Changing a minibinder against a bacterial cupin

The target is a cupin from an Actinomycetes bacterium.

Target sequence: MEITTNKPWGREVLLYQGSGYAVKRIHLNESNQTSLHYHEVKHETILMLKGKLRIEIQESGKVASEIFLASGEHFCISPKIIHRMRSIGEDSIYFEAQTDHLDDVIRISDDFGRN

Starting binder: QNISEGEKLLNKAFEPLFKELGERVRRQRARGGEEDEEELIASLEKDIKAFLKKLNKTKEFKKLKKAAEKQRQ

Predicted complex (target, then binder):
Amino acid sequence: MEITTNKPWGREVLLYQGSGYAVKRIHLNESNQTSLHYHEVKHETILMLKGKLRIEIQESGKVASEIFLASGEHFCISPKIIHRMRSIGEDSIYFEAQTDHLDDVIRISDDFGRN
Amino acid sequence: QNISEGEKLLNKAFEPLFKELGERVRRQRARGGEEDEEELIASLEKDIKAFLKKLNKTKEFKKLKKAAEKQRQ
């Protein structure tokens, strides 16, 4: 059974949650972005499906950088890496496989004031 | 610490899967069509769910599951 969670920037659809792992489909509305955040212990792997996705990335003690994912590309985010996803020019859809730490989010900055 | 075990499972299971699925996405994107994209996404979700059911039965995953449950105590 799929579970949809609405967010100010779009929605998340939980496709699977089992022992150790969860998989979601993320819908990020055009020109919106997620919070800037990190995870204490969660590992994530992302598969870009539709749209263009900008990922802000900052490792501790390093200059912030960015990468862009096109459809069919994947990217891994390790714990404690500060990051934020942003849709460029159209709605983005991507899969997110993660370790089973669904509540492990520490927000630093949020367009919608949730932190 | 089970951070290492979760990373191993992610790398062994999901990275190869997402690489294969990513190749299918790129082929479908080259053909175009919004309706084709919705069908592609639904097909990929079906494949992911089938993969996870198969993965849940393997000895390697069962060991990782036990380790993860101990970590969550």

All structures and effects on binding described here come from computation, and none has been measured.

1. The first round applies L9M, F18Y, R26M and E37Y to the starting binder, the initial baseline. Binder Leu9, Arg26 and Glu37 touch target Tyr21, Gly72 and Lys50, respectively, while binder Phe18 covers the target's Thr45, Ile46, Leu47, Phe95 and Ala97. The variant ranks far lower and cannot be placed reliably on the target. Burying a hydroxyl in that largely nonpolar patch may be costly, but any of the changes could be responsible.

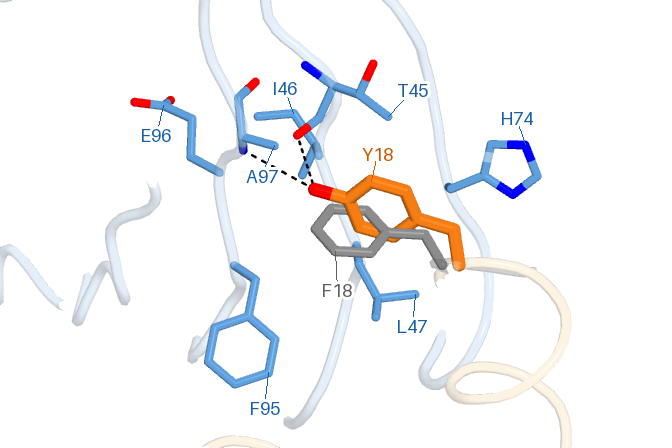
F18Y near target Thr45, Leu47 and Phe95, with the old side chain gray, the new one orange and target residues blue. These views use one predicted model apiece and draw its polar contacts as dashes; a bond that most other predictions lack is treated as absent in the text.

2. Next come E15N, R29N, E37P and R72E. Binder Glu15 grazes target His74, Arg29 and Glu37 meet target Ser71 and Lys50, and Arg72 forms a salt bridge with target Asp100. The ranking hardly moves, and the baseline stays. The new Asn15 and Asn29 hydrogen-bond to target Thr45 and Ser71, perhaps offsetting the loss of the salt bridge.

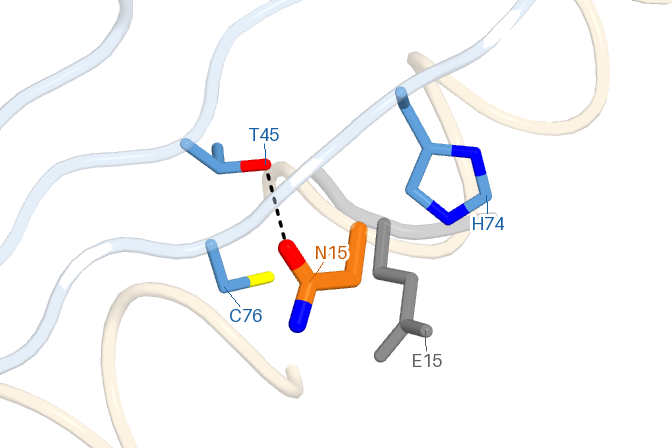
E15N beside target Thr45, His74 and Cys76.

3. This round combines F14L, E45R, K49W and N56L. Binder Phe14 lies against target Tyr21, Val23 and Ala97, Glu45 and Lys49 pair with target Arg25 and Glu2, and Asn56 hydrogen-bonds to target Tyr16. The modelled interface deteriorates sharply, leaving no dependable arrangement to inspect. Removing both salt bridges and setting a positive charge near target Arg25 is a plausible cause.

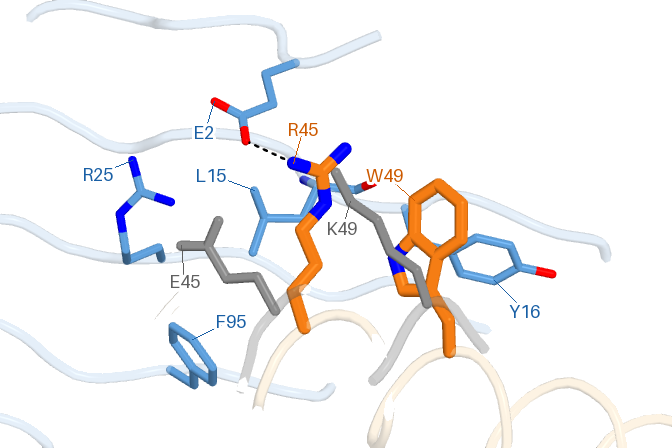
E45R and K49W with target Glu2, Leu15 and Arg25.

4. The changes are E7D, F18Y, L21N and A68L. Binder Phe18 occupies its nonpolar patch, Glu7 rests on target His43, and Leu21 and Ala68 skim target Leu47 and Gly20. The design comes out far behind in the prediction, with its position uncertain. Added polarity at binder positions 18 and 21, a helical turn apart, may suit the surface around target Leu47 poorly.

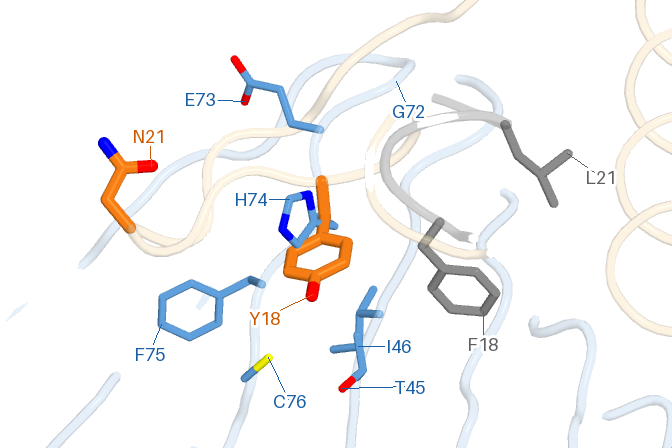
F18Y and L21N, overlaid on the baseline's pose, near target Thr45, Gly72 and His74.

5. F18L and L52F exchange side chains between the binder's central patch contact and position 52, which touches target Tyr16. The pair ranks lower. Binder Leu18 reaches target Thr45, Leu47 and His74 but not Phe95 or Ala97. Binder Phe52 spreads onto target Tyr21 and Val23 as binder Phe14 leaves them, suggesting that the new ring displaces existing packing.

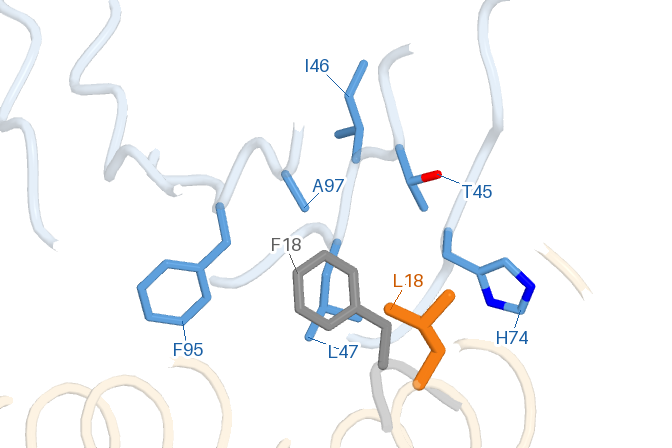
F18L among target Thr45, Leu47, His74 and Phe95.

6. F18I alters the same patch contact, while E37A trims the binder's neighbor of target Lys50. This variant underperforms in silico. Ala37 still touches that lysine, but Ile18 meets only target Leu47 and His74. As with leucine, a smaller branched side chain seems to cover the target's strands less well than a flat ring.

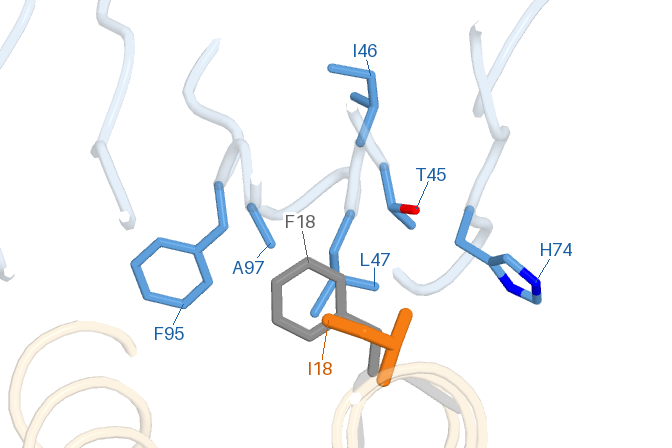
F18I with target Leu47, His74, Phe95 and Ala97.

7. K12L and A30K, at positions without lasting target contacts, accompany E45D and K49L, at the binder's salt bridges to target Arg25 and Glu2. The prediction is about level, so nothing is carried forward. Asp45 keeps its bridge but leaves target Phe95, and Leu49 trades its bridge for packing against target Tyr16. Extra contacts from binder Leu21, Ile41 and Leu44 may help compensate.

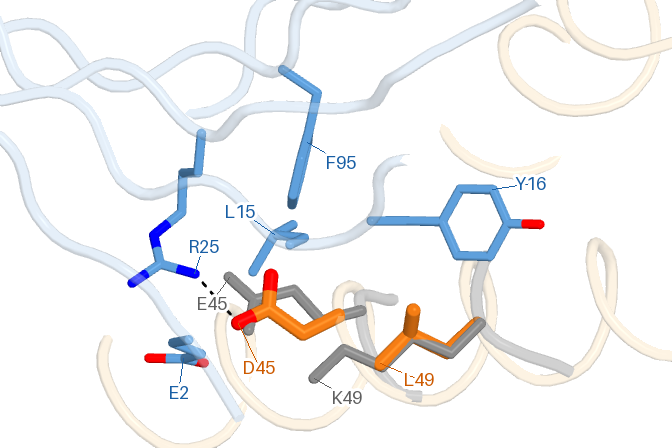
E45D and K49L near target Glu2, Tyr16 and Arg25.

8. E7Q and E45A remove two binder charges. Glu7 touches target His43, while Glu45 pairs with target Arg25 and lies along Leu15 and Phe95. The modelled interface deteriorates. Gln7 gains a hydrogen bond to the histidine, but Ala45 retains only target Phe95. Since the variant with aspartate held level, the missing salt bridge is a likely cost.

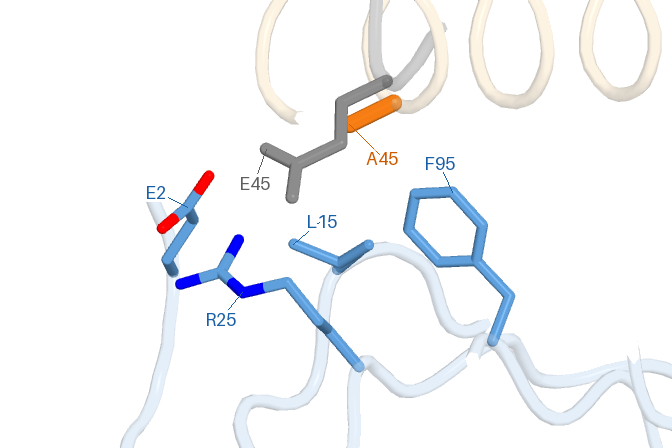
E45A with target Leu15, Arg25 and Phe95.

9. L44F and L52W enlarge two leucines on the binder's second helix, which contact target Phe95 and Tyr16, respectively. The result ranks far below the baseline, and no trustworthy complex emerges. The bulkier rings may keep the helix from settling against the target's strands.

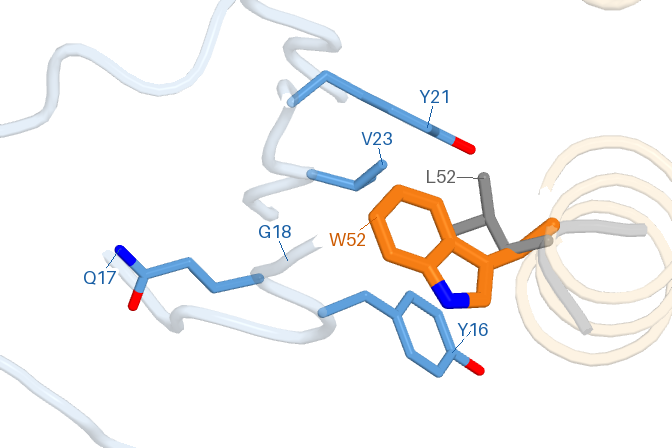
L52W beside target Tyr16, Tyr21 and Val23.

10. This round brings I3L, G22A, E45D and I48T. Binder Ile3 touches target His43, Gly22 sits lightly against target Leu47 and Gly72, Glu45 pairs with target Arg25, and Ile48 meets target Phe95. The design underperforms badly in silico and has no reliable placement. Asp45 was tolerated earlier, so suspicion falls elsewhere, perhaps on polar Thr48 or crowding by Ala22.

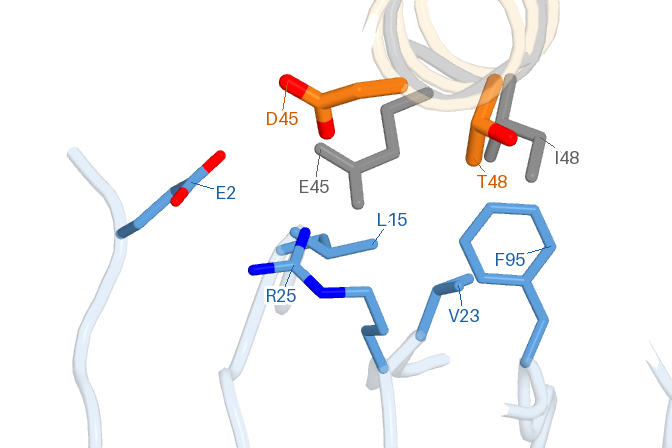
E45D and I48T, overlaid on the baseline's pose, near target Val23, Arg25 and Phe95.

11. E7D, F18H, E37S and E45D alter the binder's contacts with the target's His43, nonpolar patch, Lys50 and Arg25, in that order. The variant falls far behind in the prediction. Ser37 hydrogen-bonds to the lysine and Asp45 keeps its bridge, but Asp7 only grazes the target and His18 holds just target Thr45. A smaller, polar ring is probably a poor substitute for phenylalanine here.

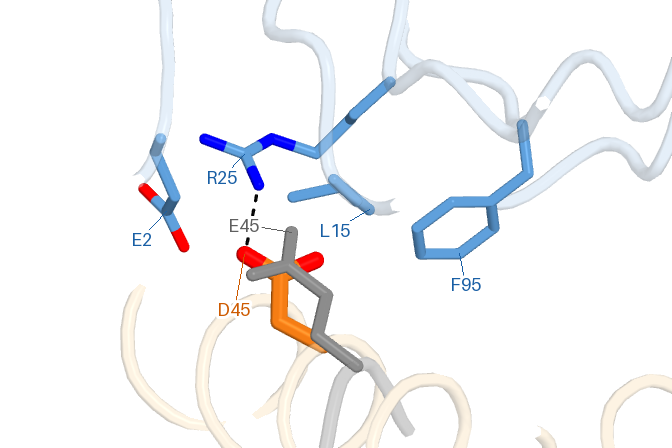
E45D among target Glu2, Leu15, Arg25 and Phe95.

12. The next changes are E7D, F14M, R29K and F61Y. Binder Glu7 touches target His43, Phe14 spans target Tyr21, Val23 and Ala97, Arg29 meets target Ser71, and Phe61 brushes target Ser19. The design ranks higher and becomes the baseline, with all four changes kept. Tyr61 hydrogen-bonds to the backbone of target Ser19, Asp7 moves to target Thr99, Met14 retains only target Tyr21, and Lys29 stays on target Ser71. Binder Asn11 also gains a hydrogen bond to target Tyr21. The new polar contacts may outweigh the lost packing, though no single change can be credited.

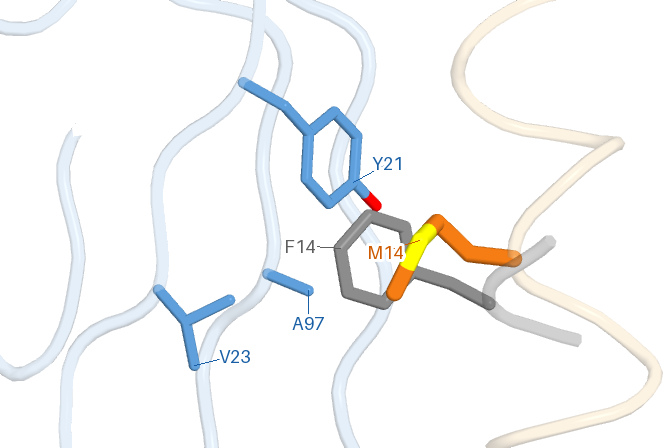
F14M against target Tyr21, Val23 and Ala97.

13. I3P and K65R lie at opposite ends of the binder. In this baseline, Ile3 touches target Pro79 and Lys65 hydrogen-bonds to target Ser19. The pair outperforms the baseline in silico, and both changes are carried forward. Pro3 nestles against target Val41, Pro79 and Lys80, while Arg65 touches the serine without the hydrogen bond. Proline's rigid ring may steady the binder's opening loop, although its effect is not isolated.

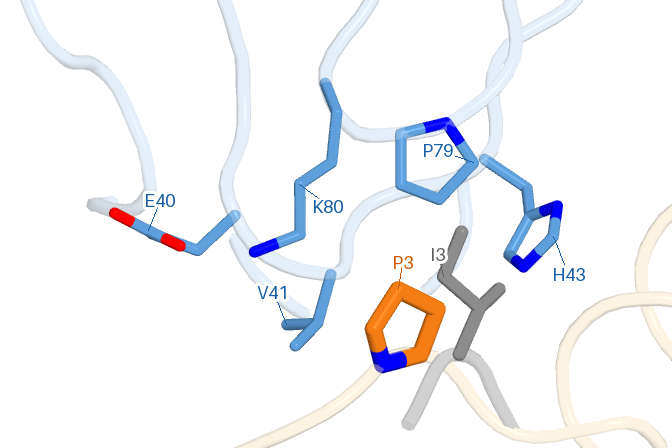
I3P near target Val41, Pro79 and Lys80.

14. P3I, K29R and Y61F restore starting residues, alongside E23K. Binder Pro3 sits on the target's loops, Lys29 grazes target Ser71, Tyr61 bonds to target Ser19, and Glu23 has no regular partner. The variant ranks lower. Arg29 gains a hydrogen bond to target Ser71, but Ile3 misses target Val41 and Phe61 lacks the hydroxyl for the backbone bond. Either loss could contribute.

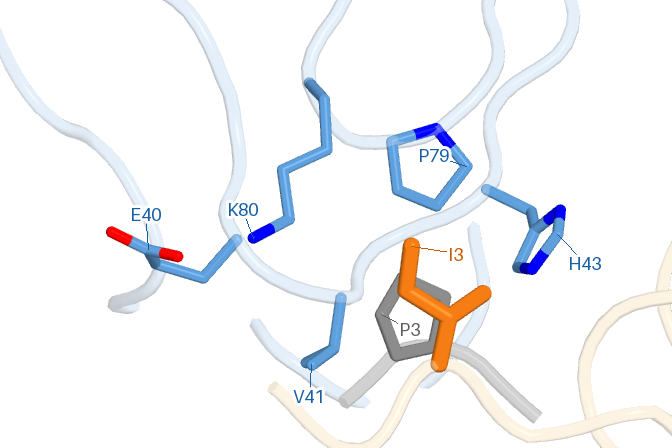
P3I with target Val41, Pro79 and Lys80.

15. N11V, F18Y, K49I and L52I come together. Binder Asn11 hydrogen-bonds to target Tyr21 and Thr45, Phe18 covers target Leu47 and Ala97, Lys49 pairs with target Glu2, and Leu52 touches target Tyr16. The design comes out behind in the prediction. Tyr18 bonds to target Tyr21 but leaves Leu47, and both isoleucines meet target Tyr16. The new bond apparently does not repay the loss of Asn11's hydrogen bonds and the salt bridge.

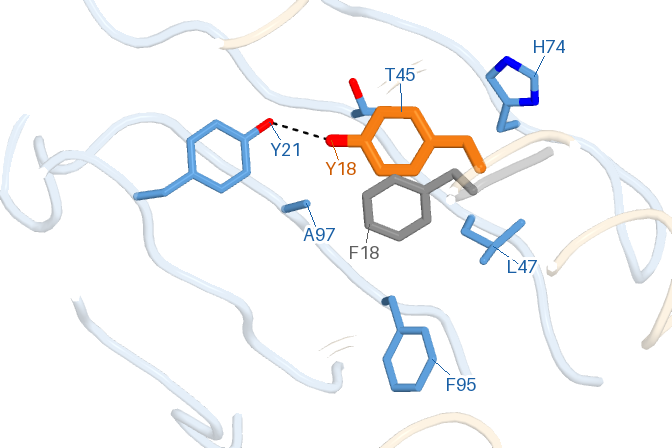
F18Y among target Tyr21, Thr45, Leu47 and His74.

16. E15K reverses a binder charge that skims target His74, and L64V shortens a residue with no persistent target contact. The modelled interface deteriorates. Lys15 reaches target Cys76, while binder Pro3 slips off target Pro79 and Lys80, and binder Lys8 off target His43. The first helix gains other packing, so the contacts give no clear explanation.

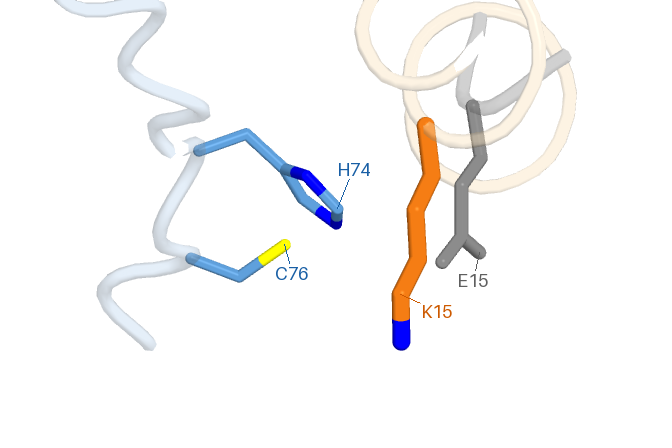
E15K beside target His74 and Cys76.

17. N11Y and L52F put rings in place of binder Asn11, which bonds to target Tyr21 and Thr45, and binder Leu52, which touches target Tyr16. The variant ranks far lower. Tyr11 lies against target His43 and Cys76 without either hydrogen bond, and Phe52 again extends to target Tyr21 and Val23. Added bulk seems unable to replace well-placed polar contacts.

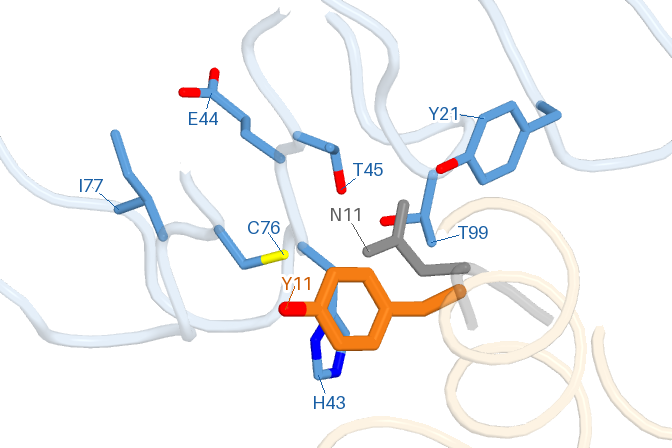
N11Y near target Tyr21, His43, Thr45 and Cys76.

The best design is that of round 13, which carries I3P, E7D, F14M, R29K, F61Y and K65R and ranks far higher than the start in the prediction.

Final binder: QNPSEGDKLLNKAMEPLFKELGERVRRQKARGGEEDEEELIASLEKDIKAFLKKLNKTKEYKKLRKAAEKQRQ

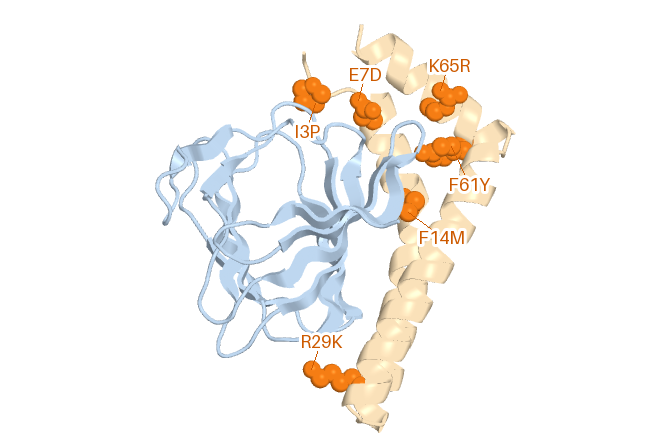
The final complex, with the target pale blue, the binder pale orange and side chains that differ from the start as orange spheres.

The predictions favor a binder that lays a closely fitted nonpolar face across the target's strands. Phenylalanine is preferred at binder position 18, over target Leu47 and Ala97. Every variant replacing it ranks lower, though always with other changes present. Binder Met14, Leu21, Val25, Ile41, Leu44, Ile48 and Leu52 complete that face with medium-sized, nonaromatic side chains.

Around it, the favored design has Asn11 hydrogen-bonded to target Tyr21 and Thr45, an acid at position 45 facing target Arg25, Tyr61 bonded to the backbone of target Ser19, and Pro3 against the target's loops. The predictions discourage combinations that put large rings at binder positions 11, 44 or 52, add polarity at 18, 21 or 48, or remove the negative charge at 45.